# Designing a minibinder against an ArsC family reductase

The target is an ArsC family reductase from Gluconobacter.

Target sequence: MTATLTIYGIASCDTMRKARAWLADHAISVTFHDYRKDGLERSRLEDWVGRLGWEKLLNRSGTTFRRLAPEVRDNIDEERAVALMLEHPAMIRRPVLEGPDVLLVGFRPDDYAATLAGFSDPERAP

Starting binder sequence: SEEQKALDKARKNLRDDLLDQFDHYQKTGNTKQFEKDFRTVVKEYVKPSPERDRIIEKYIKRLIALRNSSEEEAFNVIKKGAEELIKLRASQ

A model of the two together, with the target as the first chain:
Amino acid sequence: MTATLTIYGIASCDTMRKARAWLADHAISVTFHDYRKDGLERSRLEDWVGRLGWEKLLNRSGTTFRRLAPEVRDNIDEERAVALMLEHPAMIRRPVLEGPDVLLVGFRPDDYAATLAGFSDPERAP
Amino acid sequence: SEEQKALDKARKNLRDDLLDQFDHYQKTGNTKQFEKDFRTVVKEYVKPSPERDRIIEKYIKRLIALRNSSEEEAFNVIKKGAEELIKLRASQ
């Protein structure tokens, strides 16, 4: 049984739109999980953090992060990062693309091309 | 109350989502995309009404005028916008 690709994020994100357009242009099917609507389980976030490291997943460049108290910003570890992202989903870097042997954060066309070479559906390609 | 807690959570989430859109707008300068994304975010939280749409357009205009202004000023405007919108949601 082949697991499908799932792209996590929110619909109103420009990077999400770019990633989804790239996937469509390359005839790669993906299920969209909008975690603002459907939530995100702690266990899934913990799995991602364990595989990627929290530094890769926690968005520290936005206003939401910068407005945290200095004590919070200066003392982040794996458990605190998971707690922050559950409380502030806006701090989860997006998209997250997940599937069999696939876990990518953010959208970089070169990374998508390198990782997803075997996922194209020739019946859908232009 | 459970109802008040749900409204407080929605207000915080709406504020944060709008901040993300404005942060992106600060980087791109794409006004039309910002307007579309702002509206899309608000529509996830507040049912259609003329008052909702009036509030949306008011805050879009204010935030476009604040591009490249202080981060604190923009934050306070977005915070106030989220408060108004969730107050409207609570009355629906």
């Amino acid at each position: 049984m082949t697991a499908t690709l799932t792209i996590y994020g929110i619909a109103s994100c420009d990077t999400m739109r770019k990633a989804r357009a790239w996937l469509a242009d390359h005839a790669i099917s993906v299920t969209f999980h909008d975690y603002r609507k459907d939530g995100l389980e702690r266990s899934r976030l913990e799995d991602w953090v364990g595989r990627l490291g929290w530094e890769k997943l926690l968005n520290r460049s936005g206003t939401t992060f910068r407005r945290l108290a200095p004590e919070v910003r200066d003392n982040i570890d794996e458990e605190r990062a998971v707690a922050l992202m559950l409380e502030h989903p806006a701090m989860i870097r997006r998209p997250v693309l997940e599937g069999p042997d696939v876990l990518l954060v953010g959208f970089r066309p070169d990374d998508y091309a390198a990782t997803l070479a075997g996922f194209s559906d020739p019946e859908r390609a232009p | 109350s459970e109802e008040q807690k749900a409204l407080d959570k929605a207000r915080k989430n709406l504020r944060d989502d709008l901040l993300d859109q404005f942060d992106h707008y600060q980087k791109t300068g794409n006004t039309k995309q910002f307007e579309k994304d702002f509206r899309t975010v608000v529509k996830e939280y507040v049912k259609p009404s003329p008052e909702r749409d009036r509030i949306i357009e008011k805050y879009i205009k204010r935030l476009i005028a604040l591009r490249n202004s202080s981060e604190e000023e923009a934050f306070n405007v977005i915070k106030k916008g989220a408060e108004e919108l969730i107050k409207l949601r609570a009355s629906q």

All structures and outcomes here come from computer prediction, and none has been tested experimentally.

## Round 1: glutamate 71 to tyrosine, phenylalanine 75 to glutamine

With the starting binder as the baseline, what happens when its fourth helix trades an acid for a ring and a ring for an amide?

Result: Computed binding drops sharply, and the baseline stays. The binder's Glu71 rests against target Thr63 and forms a salt bridge with Arg66, while Phe75 lies against target Arg67. The variant cannot be placed reliably, so its contacts are unknown, but tyrosine lacks the charge for that bridge and glutamine offers no flat face.

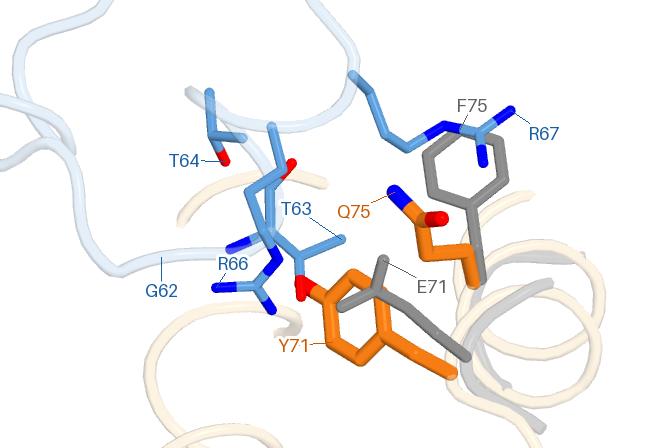
Glutamate 71 to tyrosine and phenylalanine 75 to glutamine, overlaid on the earlier pose, with old side chains gray, new ones orange and target residues, including Thr63, Arg66 and Arg67, blue. These views use one predicted model apiece and draw its polar contacts as dashes; some don't hold up in repeat predictions, and the text doesn't count them.

## Round 2: asparagine 13 to glutamate, aspartate 37 to tryptophan

How does an acid in helix 1 combine with a bulky ring in helix 2?

Result: The variant is predicted to bind much worse and is dropped. In the baseline, Asn13 hydrogen-bonds to target Arg36, and Asp37 pairs with target Arg17. No dependable pose emerges, though tryptophan cannot replace that charge pair.

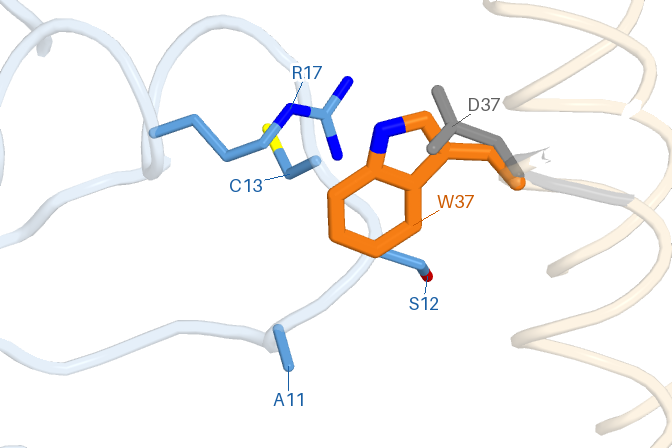
Aspartate 37 to tryptophan, overlaid on the earlier pose near target Ser12 and Arg17.

## Round 3: glutamate 44 to alanine, phenylalanine 75 to asparagine

What comes of smaller side chains in helices 2 and 4?

Result: The modelled interaction gets far weaker, with no trustworthy pose, and neither edit stays. Glu44 only grazes target Lys37, so suspicion falls on the loss of Phe75's ring against target Arg67.

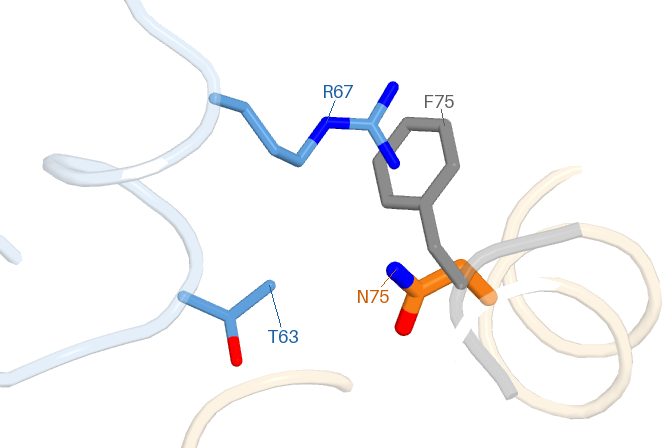
Phenylalanine 75 to asparagine, with target Thr63 and Arg67.

## Round 4: leucine 19 to serine, aspartate 37 to threonine

How do two small hydroxyl residues fare in helices 1 and 2?

Result: Predicted affinity is lower, so the baseline holds. Serine has little of the greasy surface that Leu19 sets against target Thr63, and threonine lacks Asp37's charge for target Arg17. The new pose is too uncertain to say which matters.

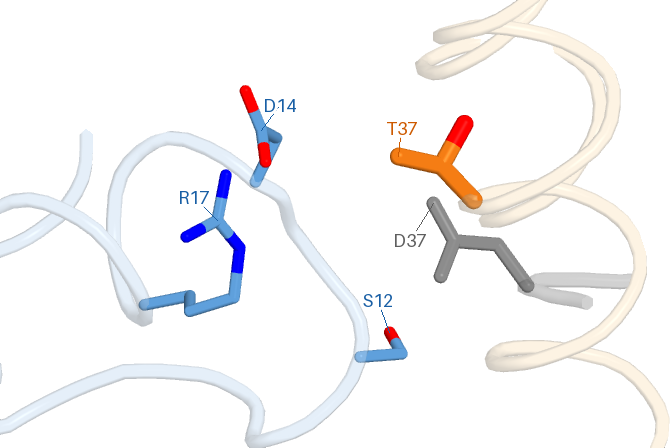
Aspartate 37 to threonine, with target Ser12, Asp14 and Arg17.

## Round 5: glutamate 72 to glutamine, phenylalanine 75 to tryptophan

What do a neutral amide and a larger ring do in helix 4?

Result: The pair is expected to hurt and is discarded. Trp75 lies against target Arg67 as Phe75 does, but Glu72's salt bridge to that arginine becomes a hydrogen bond, usually a weaker attraction. Asn13 also loses its hydrogen bond to target Arg36.

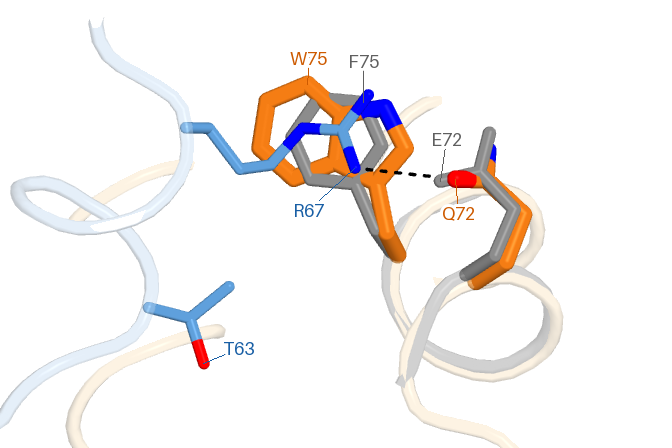
Phenylalanine 75 to tryptophan and glutamate 72 to glutamine, with target Thr63 and Arg67.

## Round 6: lysine 12 to threonine, aspartate 17 to tryptophan

What follows when helix 1 exchanges two charged residues for neutral ones?

Result: Computed binding goes up greatly, and this becomes the baseline. Asp17's salt bridge to target Arg36 gives way to a ring nestled against target Ile10, Tyr35, Arg36, Pro89 and Ala90. Covering this largely nonpolar patch probably outweighs the bridge, although the edits are not tested apart. Thr12 merely brushes target His88, and the binder's Lys9 takes over Lys12's hydrogen bond to the backbone of target Glu87.

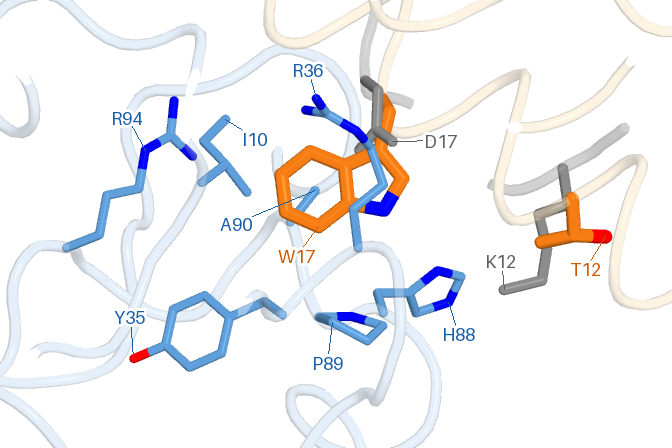
Aspartate 17 to tryptophan and lysine 12 to threonine, with target residues including Ile10, Arg36, His88 and Pro89.

## Round 7: histidine 24 to asparagine, glutamine 26 to lysine

How do an amide and a positive charge suit the far end of helix 1?

Result: The design is predicted to bind better, and both edits carry forward. Asn24 keeps His24's hydrogen bond to target Asp14 without the ring's packing, and neither residue at 26 touches the target steadily. The contacts do not explain the gain.

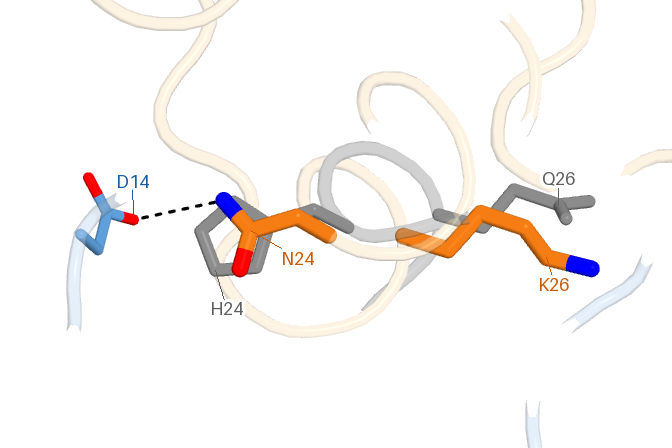
Histidine 24 to asparagine and glutamine 26 to lysine, with target Asp14.

## Round 8: tryptophan 17 to tyrosine, aspartate 23 to glutamate

How much do two conservative edits in helix 1 matter?

Result: Predicted affinity is far lower, and the baseline stands. Tyr17 meets the same target residues as Trp17. Glu23 retains Asp23's hydrogen bonds to target Thr63's side chain and backbone but stops packing against Gly62 and Thr63. The longer acid may fit poorly, or tyrosine's hydroxyl may be unwelcome in a nonpolar patch.

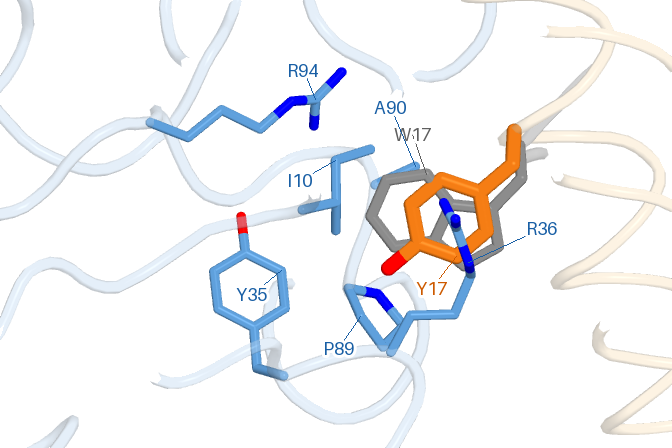
Tryptophan 17 to tyrosine, with target residues including Ile10, Arg36, Pro89 and Ala90.

## Round 9: aspartate 23 to glutamine, threonine 40 to glutamine

What does a glutamine in each of the first two helices do?

Result: The modelled interaction weakens greatly, so both are dropped. Gln23 still hydrogen-bonds to target Thr63 but loses Asp23's hold on its backbone. Position 40 only skims the target before and after, which points toward the edit at 23.

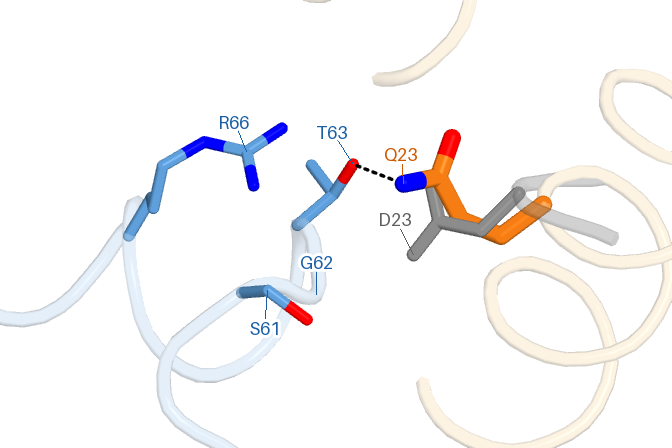
Aspartate 23 to glutamine, with target Gly62, Thr63 and Arg66.

## Round 10: tryptophan 17 to phenylalanine, isoleucine 64 to valine

What if hydrophobic residues shrink in helices 1 and 3?

Result: Computed binding goes up, giving a new baseline. Phe17 covers target Ile10, Arg36, Pro89 and Ala90 as Trp17 does, and Lys9 gains a hydrogen bond to the backbone of target Leu86. The compact ring may seat the helix better. The binder's position 64 has no lasting target contact, but an indirect effect remains possible.

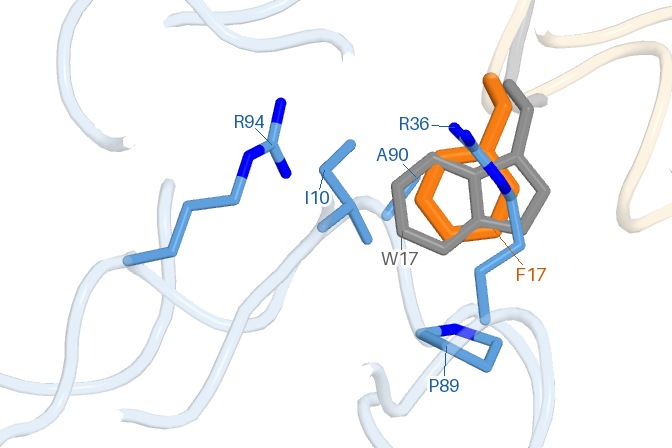
Tryptophan 17 to phenylalanine, with target residues including Ile10, Arg36, Pro89 and Ala90.

## Round 11: arginine 15 to glutamate, tyrosine 45 to phenylalanine

What comes of reversing a charge in helix 1 and removing a hydroxyl in helix 2?

Result: The variant is predicted to bind worse and is set aside. Glu15 loses Arg15's glancing contact with target His88, while Phe45 leans on target Arg36 as Tyr45 does. These small differences leave the decline unexplained.

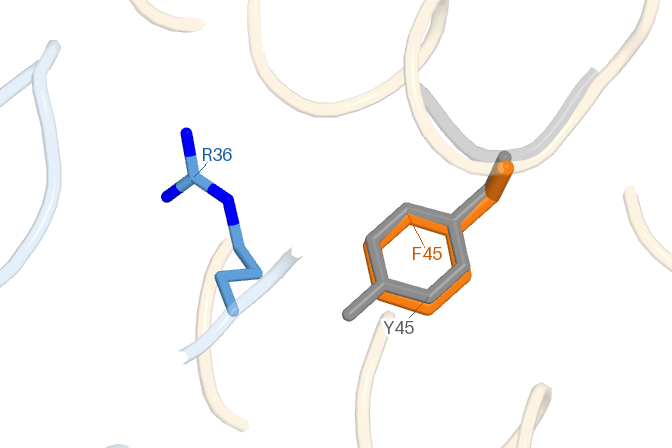
Tyrosine 45 to phenylalanine, with target Arg36.

## Round 12: aspartate 23 to glutamine, asparagine 24 to valine

How do these neighbouring edits in helix 1 play out?

Result: Computed binding falls steeply, and the baseline remains. Gln23 touches target Thr63 without Asp23's hydrogen bonds, and valine's nonpolar side chain cannot replace Asn24's bond to target Asp14. Both losses plausibly contribute.

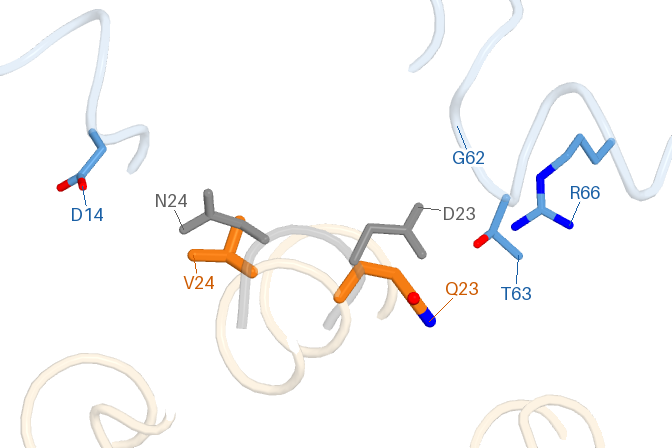
Aspartate 23 to glutamine and asparagine 24 to valine, with target Asp14, Gly62, Thr63 and Arg66.

## Round 13: arginine 15 to threonine, tyrosine 45 to aspartate

What happens when helix 1 loses a base and helix 2 gains an acid?

Result: Predicted affinity is essentially unchanged, and the edits are not kept. Thr15 loses Arg15's light touch on target His88, and Asp45 replaces packing on target Arg36 with a salt bridge. Elsewhere, Asp16 gains a hydrogen bond to target Thr64 while Gln21 loses one to target Ser12, so gains and losses may cancel.

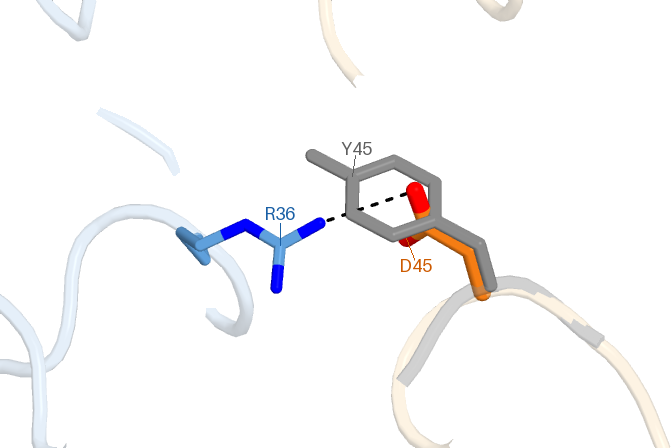
Tyrosine 45 to aspartate, with target Arg36.

## Round 14: aspartate 20 to glutamate, glutamate 71 to glutamine

What about lengthening an acid in helix 1 and neutralizing one in helix 4?

Result: These edits are expected to hurt badly, and neither stays. Glu20 preserves Asp20's salt bridge with target Arg94. Gln71 keeps a hydrogen bond to target Thr63 but loses the packing there and the bridge to Arg66. That lost charge pair is a likely cause, though the longer Glu20 could also shift the fit.

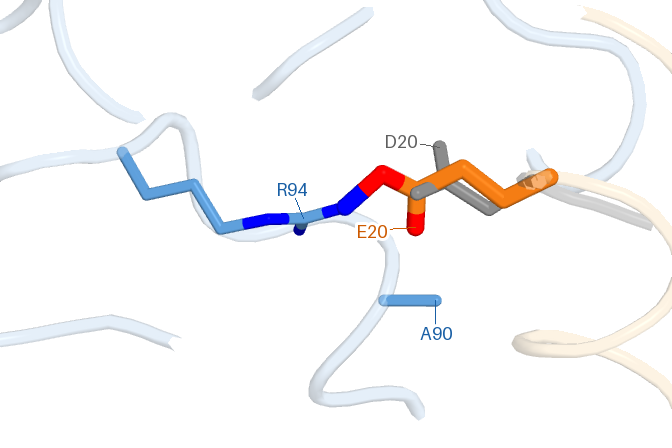
Aspartate 20 to glutamate, with target Ala90 and Arg94.

## Round 15: phenylalanine 17 to valine, glutamate 71 to tyrosine

What if helix 1 gives up a ring and helix 4 acquires one?

Result: The modelled interaction is much weaker, and the baseline holds. No reliable pose is found. Valine is probably too small to span the target's patch from Ile10 to Pro89, and tyrosine again removes the acid facing target Arg66.

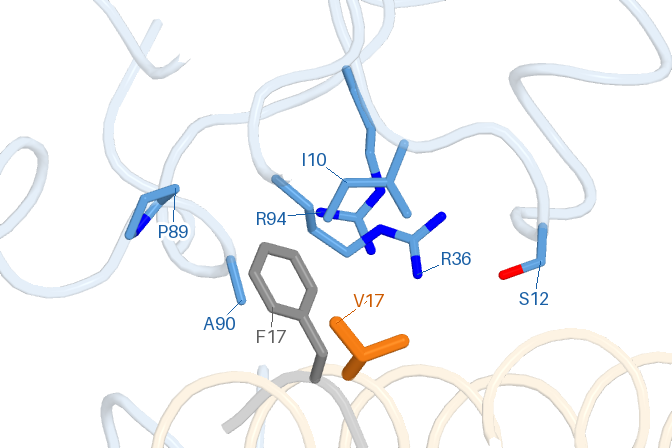
Phenylalanine 17 to valine, with target residues including Ile10, Arg36, Pro89 and Ala90.

## Round 16: aspartate 16 to histidine, phenylalanine 17 to tryptophan

How does helix 1 take to larger side chains at adjacent positions?

Result: Predicted affinity is much lower, so the pair is dropped. His16 keeps Asp16's contacts with target Thr64 and His88 and adds packing on the latter, while Trp17 additionally reaches target Tyr35. Yet Lys9 loses its bonds to the backbone of target Leu86 and Glu87. Since tryptophan serves in earlier baselines, His16 or the combined bulk may be displacing the helix.

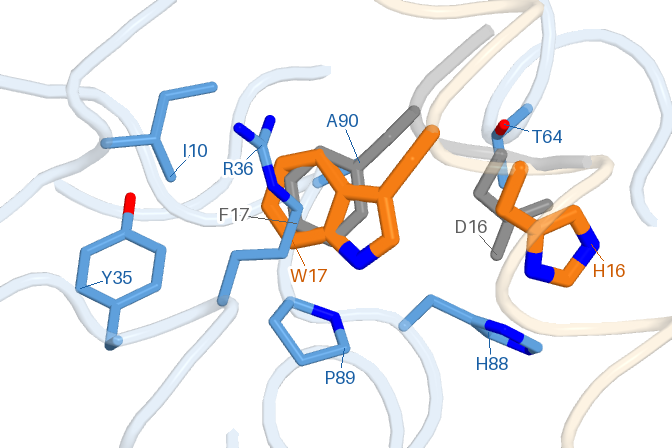
Phenylalanine 17 to tryptophan and aspartate 16 to histidine, with target residues including Tyr35, Thr64 and His88.

## Round 17: threonine 12 to isoleucine, aspartate 37 to asparagine

What do a greasier residue in helix 1 and an amide in helix 2 bring?

Result: Computed binding goes down a long way, and the baseline stays. Position 12 still only brushes target His88. Asn37 hydrogen-bonds to target Ser12, Asp14 and Arg17 and avoids Asp37's like-charge approach to Asp14, but gives up the salt bridge to Arg17. That bridge appears to be worth more than the new bonds.

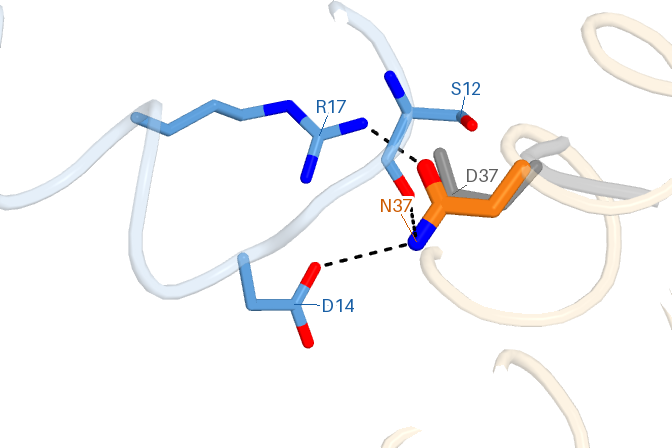
Aspartate 37 to asparagine, with target Ser12, Asp14 and Arg17.

## Round 18: asparagine 13 to serine, phenylalanine 17 to leucine

How do a small hydroxyl residue and a branched hydrocarbon fare in helix 1?

Result: The variant is predicted to bind far worse and is not kept. Position 13 stays marginal, shifting from target Glu87 and Pro89 toward Arg36. Leu17 reaches target Ile10 and Arg36 but misses Pro89 and Ala90, suggesting that the patch needs a ring's breadth. Lys9's bonds to the target backbone also disappear.

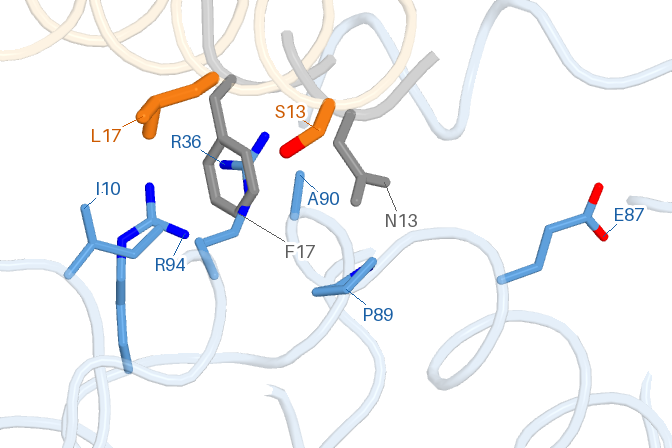
Phenylalanine 17 to leucine and asparagine 13 to serine, with target residues including Ile10, Arg36, Pro89 and Ala90.

## The final design

The best design comes from round 10 and carries Thr12, Phe17, Asn24, Lys26 and Val64. It is predicted to bind far better than the starting binder, with a confidently modelled interface.

Final sequence: SEEQKALDKARTNLRDFLLDQFDNYKKTGNTKQFEKDFRTVVKEYVKPSPERDRIIEKYIKRLVALRNSSEEEAFNVIKKGAEELIKLRASQ

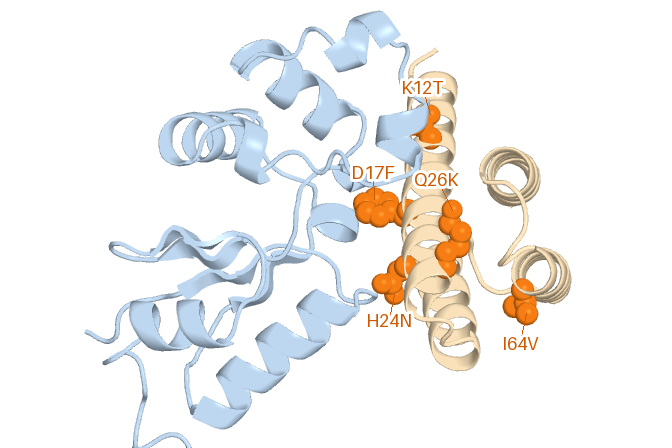
The final complex, with the target pale blue, the binder pale orange and side chains that differ from the start as orange spheres.

## What does this target want from a binder?

Because edits come in pairs, each position's role is an inference. The predictions favor an aromatic ring at binder position 17, with phenylalanine in the best design, covering target Ile10, Arg36, Pro89 and Ala90. Around it they favor acids facing target arginines: Asp20 for Arg94, Asp37 for Arg17 and Glu71 for Arg66.

They also favor the short Asp23 and nonpolar Leu19 at target Thr63, a hydrogen-bonding residue at 24 for target Asp14, and Phe75 against target Arg67. The binder's Lys9, Asp16 and Gln21 add hydrogen bonds, while positions 15 and 45 tolerate some substitution.

The predictions argue against neutralizing 37 or 71, lengthening 23, replacing the ring at 17 or 75 with a smaller non-aromatic side chain, or enlarging 16 and 17 together. Extra contacts alone do not ensure stronger predicted binding.